The target is protein GlxC from Mesorhizobium.

Target sequence: MNISNLAAAPAREVDFAKRVFDLAKKSLRELNQALHHLTPGSNETAWEVLNPKGSHSVAVGVDQPISVDVRGSVGYYCAGMNVGAAITVHGSAGPGVGENMMSGQIVVKGDASQYAGATGRGGLLVIEGNASSRCGISMKGIDIVVHGNIGHMSAFMAQSGNLVVLGDAGDALGDSIYEARLFVRGKVESLGADCIAKEMRPEHIELLQGLLDRAGVTGVKPSEFKRYGSARTLYNFNIDNADAY

Starting minibinder: DFVDEVIKKYGDDAYYALMLLKRHAGSEEEFKEQARRLLEYLKKEDPEMYEKIKKQVRKMYPDFN

The predicted pose of the binder on its target:
């Protein structure tokens, strides 16, 4: 078999227009403006961003269902306020990756810094490395899956949504937690105020399996995790009472 | 003040400016007020971005005006 023939095969898997944006040649402002001006129905649904070199606010405010592959590490607020896009960072992310995500998906192949997924209202954030302190603080409906460890004060004031940690959790996990669910496979150094270990019921096993599947995690079973959540007896734990808080 | 500094430095990077305001605000009402100040600036300087930022804030808070 000719090696040149093997090299040609991958091109068949890309059947749409691909937009390559090189931050060594064009500004971050130009990139974000191009993303913000996308119209529904554009065939530029796959974007590749080269040479981010720690730039802040890469791909903030995307609101079209496109894919964005960022080839390198990013600074603050990458993919913040995401609505419907699939954004992959092929590197590490600085503070606030995916902050206030409304929907869509973000994957960080490396580590994330502080505040990963903070205040997120929907969508899925996957961190394939470690997340630092305050992962998922004030989350309100986002799902976060961390393959590694999370730092202290993670899920502080979490209102709703799910945080799944395949590694260990630091101090004060879930301090002031409300209706969010925390699933940790590793050790938890300490729980925050109002956060307690809770029974893993069949609905939690099913939910956790679904999250692991969506995050592409294999070889890990829900039974390996412990669940943590609010010590409070939540009034009318049903959909009609969700808006009371 | 902080909001004026954010607008001065980052008013032409409106999503980043909005993220900084949200991080800094101590309450939802404080954030909404700070967002209105950013929107007032954008309405004059970048009407297209004004509409986009307003839409984004309303996704977070549907009753925002």

All structures and outcomes here are predicted rather than measured, and real binding may differ.

## Design 1: Gln56 to Glu

Gln56 to Glu appears strongly detrimental to predicted binding. From the binder's fourth helix, the glutamine rests against target Met81 and hydrogen-bonds to its backbone. Glutamate has almost the same shape but cannot donate a hydrogen bond, and its charge probably sits poorly beside the methionine. The variant has no reliable placement on the target, so the starting sequence remains the working design.

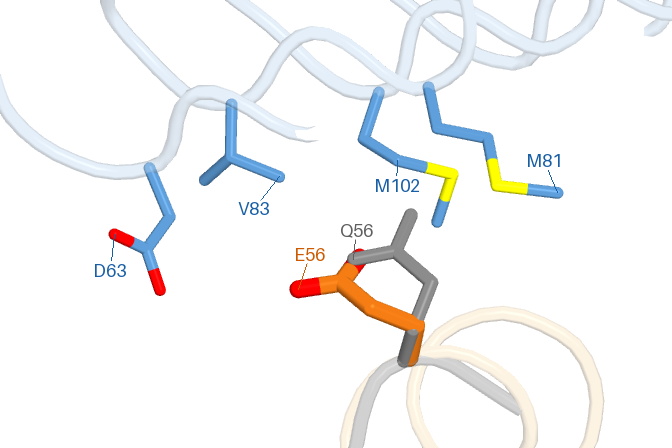
Gln56 to Glu, overlaid on the earlier pose, with the old side chain gray, the new one orange, and target Asp63, Met81, Val83 and Met102 blue. Here and below, any dashes link polar atoms that lie close in one sampled model; only those that persist from model to model count as bonds in the text.

## Design 2: Met60 to Ile

With Met60 to Ile in place, predicted binding falls. Binder Met60, at the end of helix 4, lies against target Asn100 and Met102, while a backbone hydrogen bond links it to target Arg121. The isoleucine complex is uncertain, but a shorter, branched side chain plausibly follows this surface less well than flexible methionine. Met60 stays.

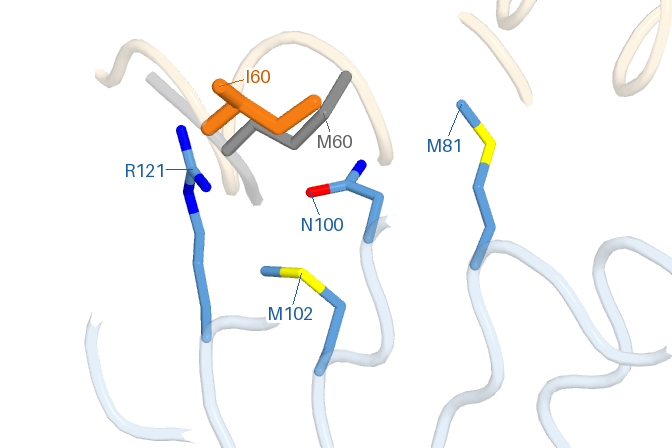
Met60 to Ile beside target Met81, Asn100, Met102 and Arg121.

## Design 3: Tyr16 to Trp

Swapped into the working design, Tyr16 to Trp impairs modelled binding. The tyrosine projects from helix 2 onto target Ser57 and Tyr77. Tryptophan gives no dependable pose and is dropped, which suggests that the site needs a particular fit that aromatic character alone does not supply.

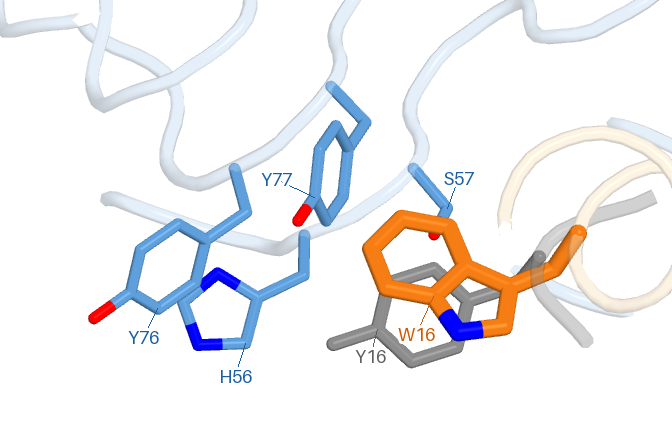
Tyr16 to Trp near target His56, Ser57, Tyr76 and Tyr77.

## Design 4: Asp12 to Tyr, Tyr16 to Leu, Asp46 to Leu

For this binder, Asp12 to Tyr, Tyr16 to Leu and Asp46 to Leu together hinder predicted binding. The first removes the charge behind a loop's salt bridge to target Arg29, and the second removes the ring against target Ser57 and Tyr77. Binder Asp46, in another loop, has no consistent partner on the target. Either loss could matter, but the new pose is uncertain and the effects cannot be separated. None of the three is kept.

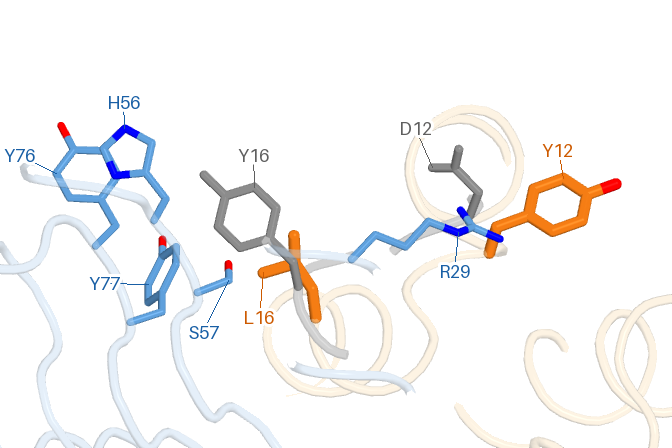
Tyr16 to Leu and Asp12 to Tyr, with target Arg29, His56, Ser57, Tyr76 and Tyr77.

## Design 5: Tyr15 to Asn

The Tyr15 to Asn form of the binder is expected to grip the target less tightly. This helix 2 tyrosine spans target His36, Val60, Gly61 and Met81. Asparagine is probably too small and polar to cover that largely nonpolar patch, and the binder no longer docks convincingly. The working design is unchanged.

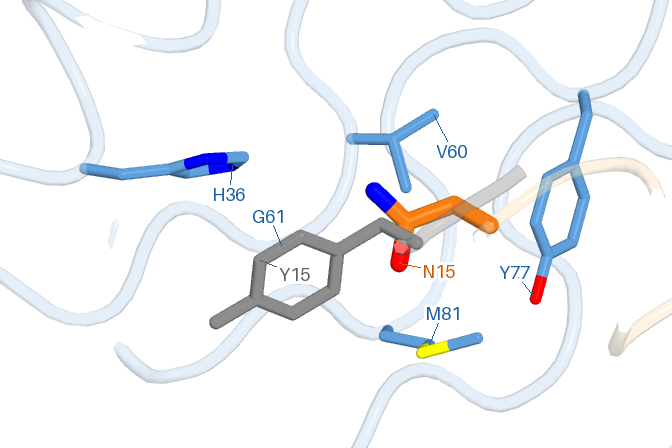
Tyr15 to Asn among target His36, Val60, Gly61, Tyr77 and Met81.

## Design 6: Asp13 to Met, Met19 to Leu, Glu48 to His

Together, Asp13 to Met, Met19 to Leu and Glu48 to His appear highly beneficial to predicted binding. In the binder's loop, Met13 lies against target Arg29, which the aspartate only grazes. On helix 2, Leu19 keeps methionine's contacts with target Tyr77, Met81 and Glu99 but gives up Val60. On helix 4, His48 packs against target His37, replacing the glutamate's hydrogen bond.

Hydrogen bonds also form elsewhere: a backbone bond between binder Lys9 and target Arg29, and bonds from binder Tyr15 to target Asp63 and binder Lys22 to target Asn100. Better packing and the removal of two negative charges may let the whole face settle, although no single substitution can take the credit. This becomes the working design.

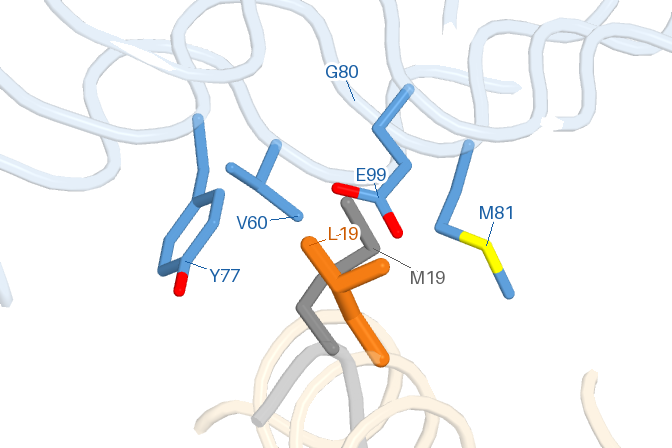
Met19 to Leu with target Val60, Tyr77, Gly80, Met81 and Glu99.

## Design 7: Tyr16 to Leu, Met49 to Arg, Gln56 to Val

With Tyr16 to Leu, Met49 to Arg and Gln56 to Val in place, computed binding falls. Binder Leu16 still reaches target Ser57 but loses Val60 and Tyr77. On helix 4, Arg49 trades methionine's contact with target His37 for Gln33, and adds a hydrogen bond to target His36, which both side chains touch. Binder Val56 only skims the target, as does the glutamine at this stage. The lost packing at position 16 is a plausible cause, though it is not isolated. All three are set aside.

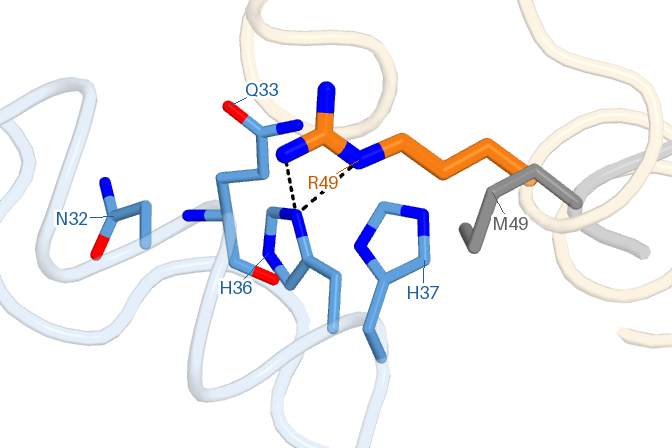
Met49 to Arg beside target Asn32, Gln33, His36 and His37.

## Design 8: Tyr15 to Thr

Introduced into the working design, Tyr15 to Thr severely impairs predicted binding. The tyrosine now covers target His36, Val60 and Gly61 and hydrogen-bonds to target Asp63. Threonine also has a hydroxyl, but presumably lacks the reach to do either job. No trustworthy pose emerges, and Tyr15 stays.

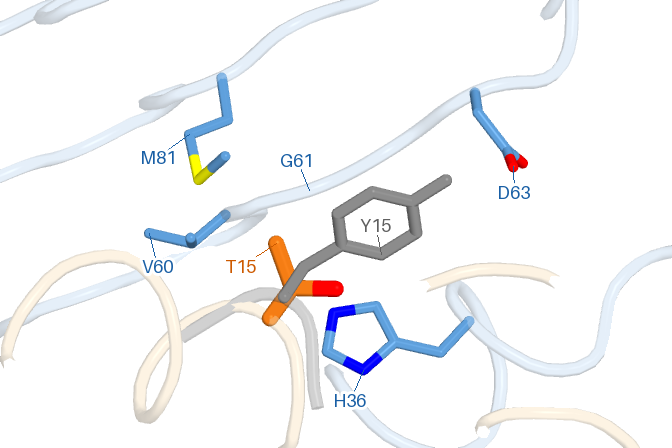
Tyr15 to Thr among target His36, Val60, Gly61, Asp63 and Met81.

## Design 9: Lys52 to Phe

For this binder, Lys52 to Phe greatly hinders modelled binding. The helix 4 lysine donates hydrogen bonds to the backbone of target His36 and Leu38 and forms a salt bridge with target Asp63. Such a cluster of oxygens suits an ammonium group, and a phenyl ring would likely leave it unsatisfied. The complex becomes ill-defined, and the lysine is retained.

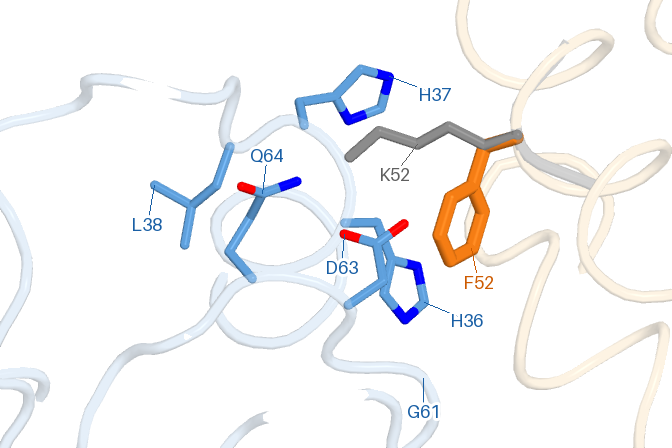
Lys52 to Phe, overlaid on the earlier pose, near target His36, His37, Leu38 and Asp63.

## Design 10: Met60 to His

The Met60 to His form is predicted to grip the target far less tightly. In the working design, the methionine leans on target Met102 and keeps the backbone hydrogen bond with target Arg121. Histidine, rigid and more polar, leaves the binder's position unresolved and is not kept. Taken with isoleucine, this points to a need for a flexible, unbranched hydrophobic chain.

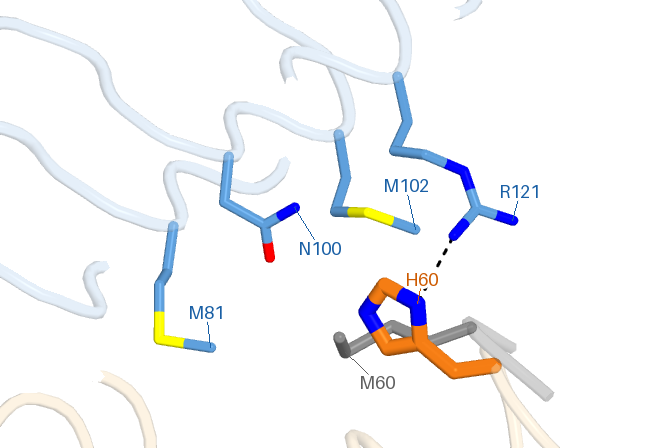
Met60 to His beside target Met81, Asn100, Met102 and Arg121.

## Design 11: Lys22 to Thr

Lys22 to Thr appears detrimental to computed binding. The lysine extends from helix 2 to hydrogen-bond with target Asn100 and Thr119. Threonine merely brushes target Met81 and Glu99, apparently too short to reach the lysine's partners. The working design keeps Lys22.

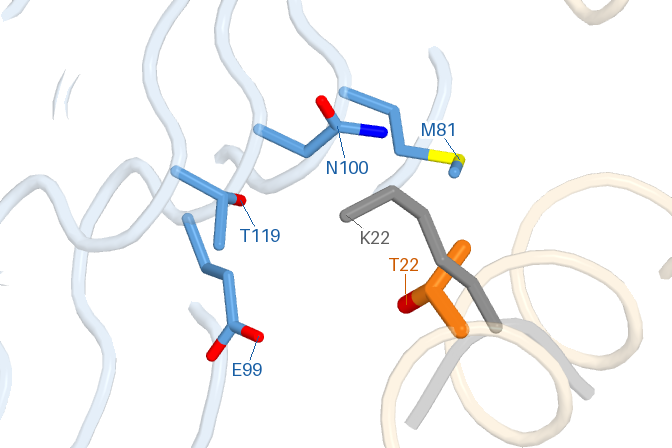
Lys22 to Thr with target Met81, Glu99, Asn100 and Thr119.

## Design 12: Asp12 to Glu, Ala14 to Leu, Tyr61 to Gln

With Asp12 to Glu, Ala14 to Leu and Tyr61 to Gln in place, predicted binding falls sharply. Binder Asp12 makes a salt bridge with target Arg29 and a hydrogen bond with target Gln33. The binder's Ala14, on helix 2, and Tyr61, in a loop, make only glancing contact with target His36 and Arg121, respectively. Glutamate's extra length might misplace the charge, or leucine might crowd its neighbours, but without a credible pose the contacts cannot settle the cause. The set is discarded.

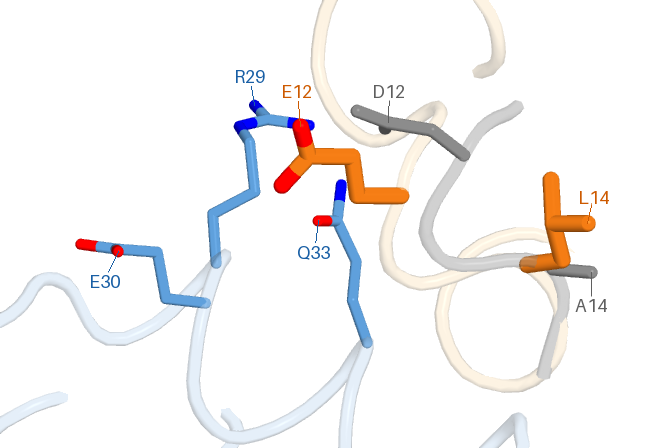
Asp12 to Glu and Ala14 to Leu, overlaid on the earlier pose, with target Arg29, Glu30 and Gln33.

## Design 13: Arg23 to His

Swapped into the working design, Arg23 to His greatly boosts predicted binding. The local contacts do not explain this: the helix 2 arginine hydrogen-bonds to target Tyr77 and forms a salt bridge with target Glu99, whereas histidine scarcely reaches Tyr77.

The neighbouring binder Lys22, however, takes over the salt bridge to Glu99 and packs against target Thr119, giving up its hydrogen bond to target Asn100. Binder Lys52 gains packing against target His36, while binder Lys9 and Tyr15 lose their hydrogen bonds to target Arg29 and Asp63. One reading is that the arginine competes with a better-placed lysine for Glu99. His23 is carried forward.

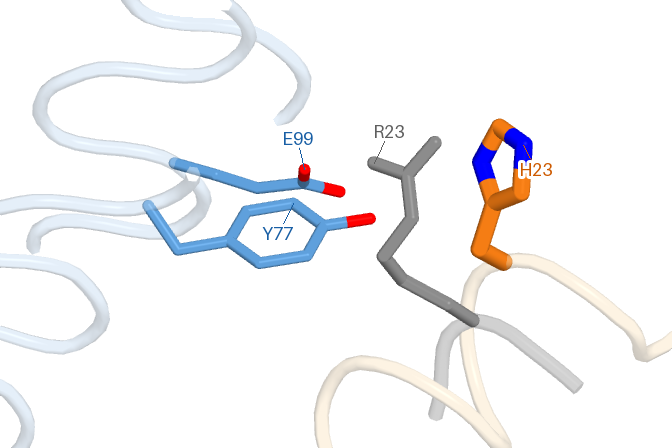
Arg23 to His beside target Tyr77 and Glu99.

## Design 14: Leu20 to Pro

For this binder, Leu20 to Pro severely hinders computed binding. The leucine has only marginal contact with target Tyr77, so lost packing is an unlikely explanation. More probably proline, which lacks a backbone amide hydrogen, distorts helix 2 and displaces the interface residues around it. The variant finds no clear binding mode and is dropped.

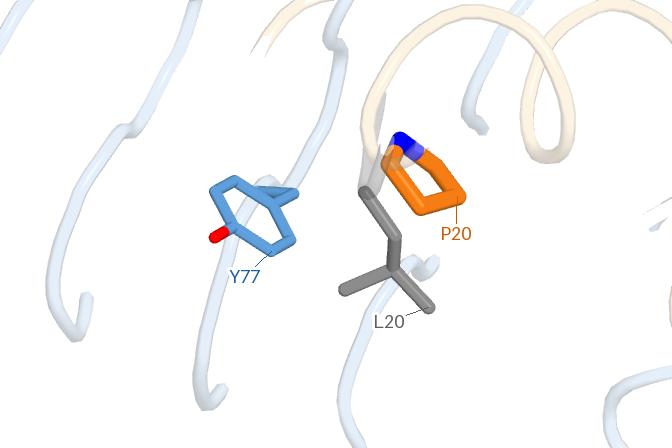
Leu20 to Pro near target Tyr77.

## Design 15: Tyr15 to Val

The Tyr15 to Val form is expected to hold the target much less tightly. Here the tyrosine sits against target His36, Val60, Gly61 and Met81, without its earlier hydrogen bond to Asp63. Valine is hydrophobic, yet like asparagine and threonine it leaves the docking uncertain. The common thread seems to be loss of the ring's reach and broad surface, and Tyr15 remains.

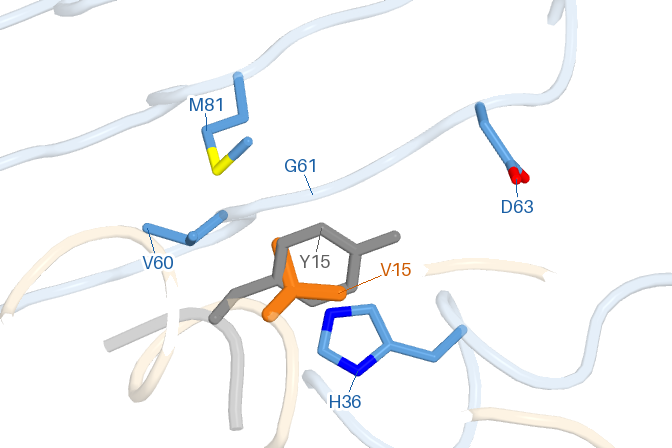
Tyr15 to Val among target His36, Val60, Gly61, Asp63 and Met81.

## Design 16: Lys59 to Arg

Lys59 to Arg appears beneficial to predicted binding. Near the end of helix 4, the lysine only grazes target Val83, Met102 and Arg121. Arginine keeps the charge and settles onto Val83 and Met102, probably helped by its longer reach and flat guanidinium group. One helical turn away, binder Gln56 gains a hydrogen bond to target Asn100. The substitution is kept.

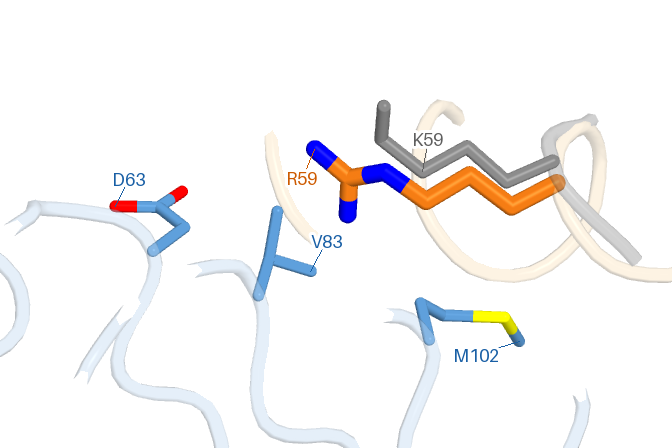
Lys59 to Arg with target Asp63, Val83 and Met102.

## What GlxC wants from a binder

Design 16 is the best overall, with a confidently modelled interface and far better predicted binding than the start. It carries Asp13 to Met, Met19 to Leu, Arg23 to His, Glu48 to His and Lys59 to Arg.

Final sequence: DFVDEVIKKYGDMAYYALLLLKHHAGSEEEFKEQARRLLEYLKKEDPHMYEKIKKQVRRMYPDFN

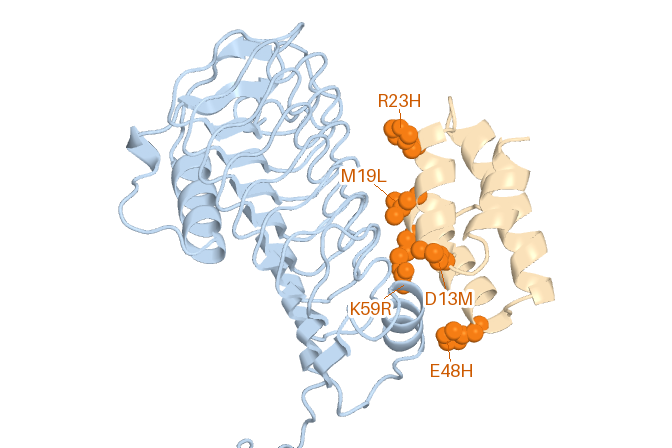
The final complex, with the target pale blue, the binder pale orange and the side chains that differ from the start as orange spheres.

The predictions favor an unbroken helix 2 with an aromatic and aliphatic face. Binder Tyr15 covers target His36, Val60, Gly61 and Met81, binder Tyr16 meets target His56, Ser57 and Tyr77, and the binder's Leu18 and Leu19 close around target Met81. On helix 4, they favor a neutral amide at 56 and a flexible methionine at 60, both beside target Asn100, and an arginine at 59 over target Val83 and Met102.

Around this core, they favor well-placed charges, pairing binder Asp12 with target Arg29, binder Lys22 with target Glu99, and binder Lys52 with target Asp63. Histidine is preferred to arginine at binder position 23, despite touching the target less. Binder Met13 and His48 pack against target Arg29 and His37, though they and Leu19 are supported only as a group.

The changes to avoid, on these predictions, are small side chains at 15, tryptophan and possibly leucine at 16, proline within helix 2, a short residue at 22, a nonpolar ring at 52, an acid at 56, and branched or rigid replacements at 60.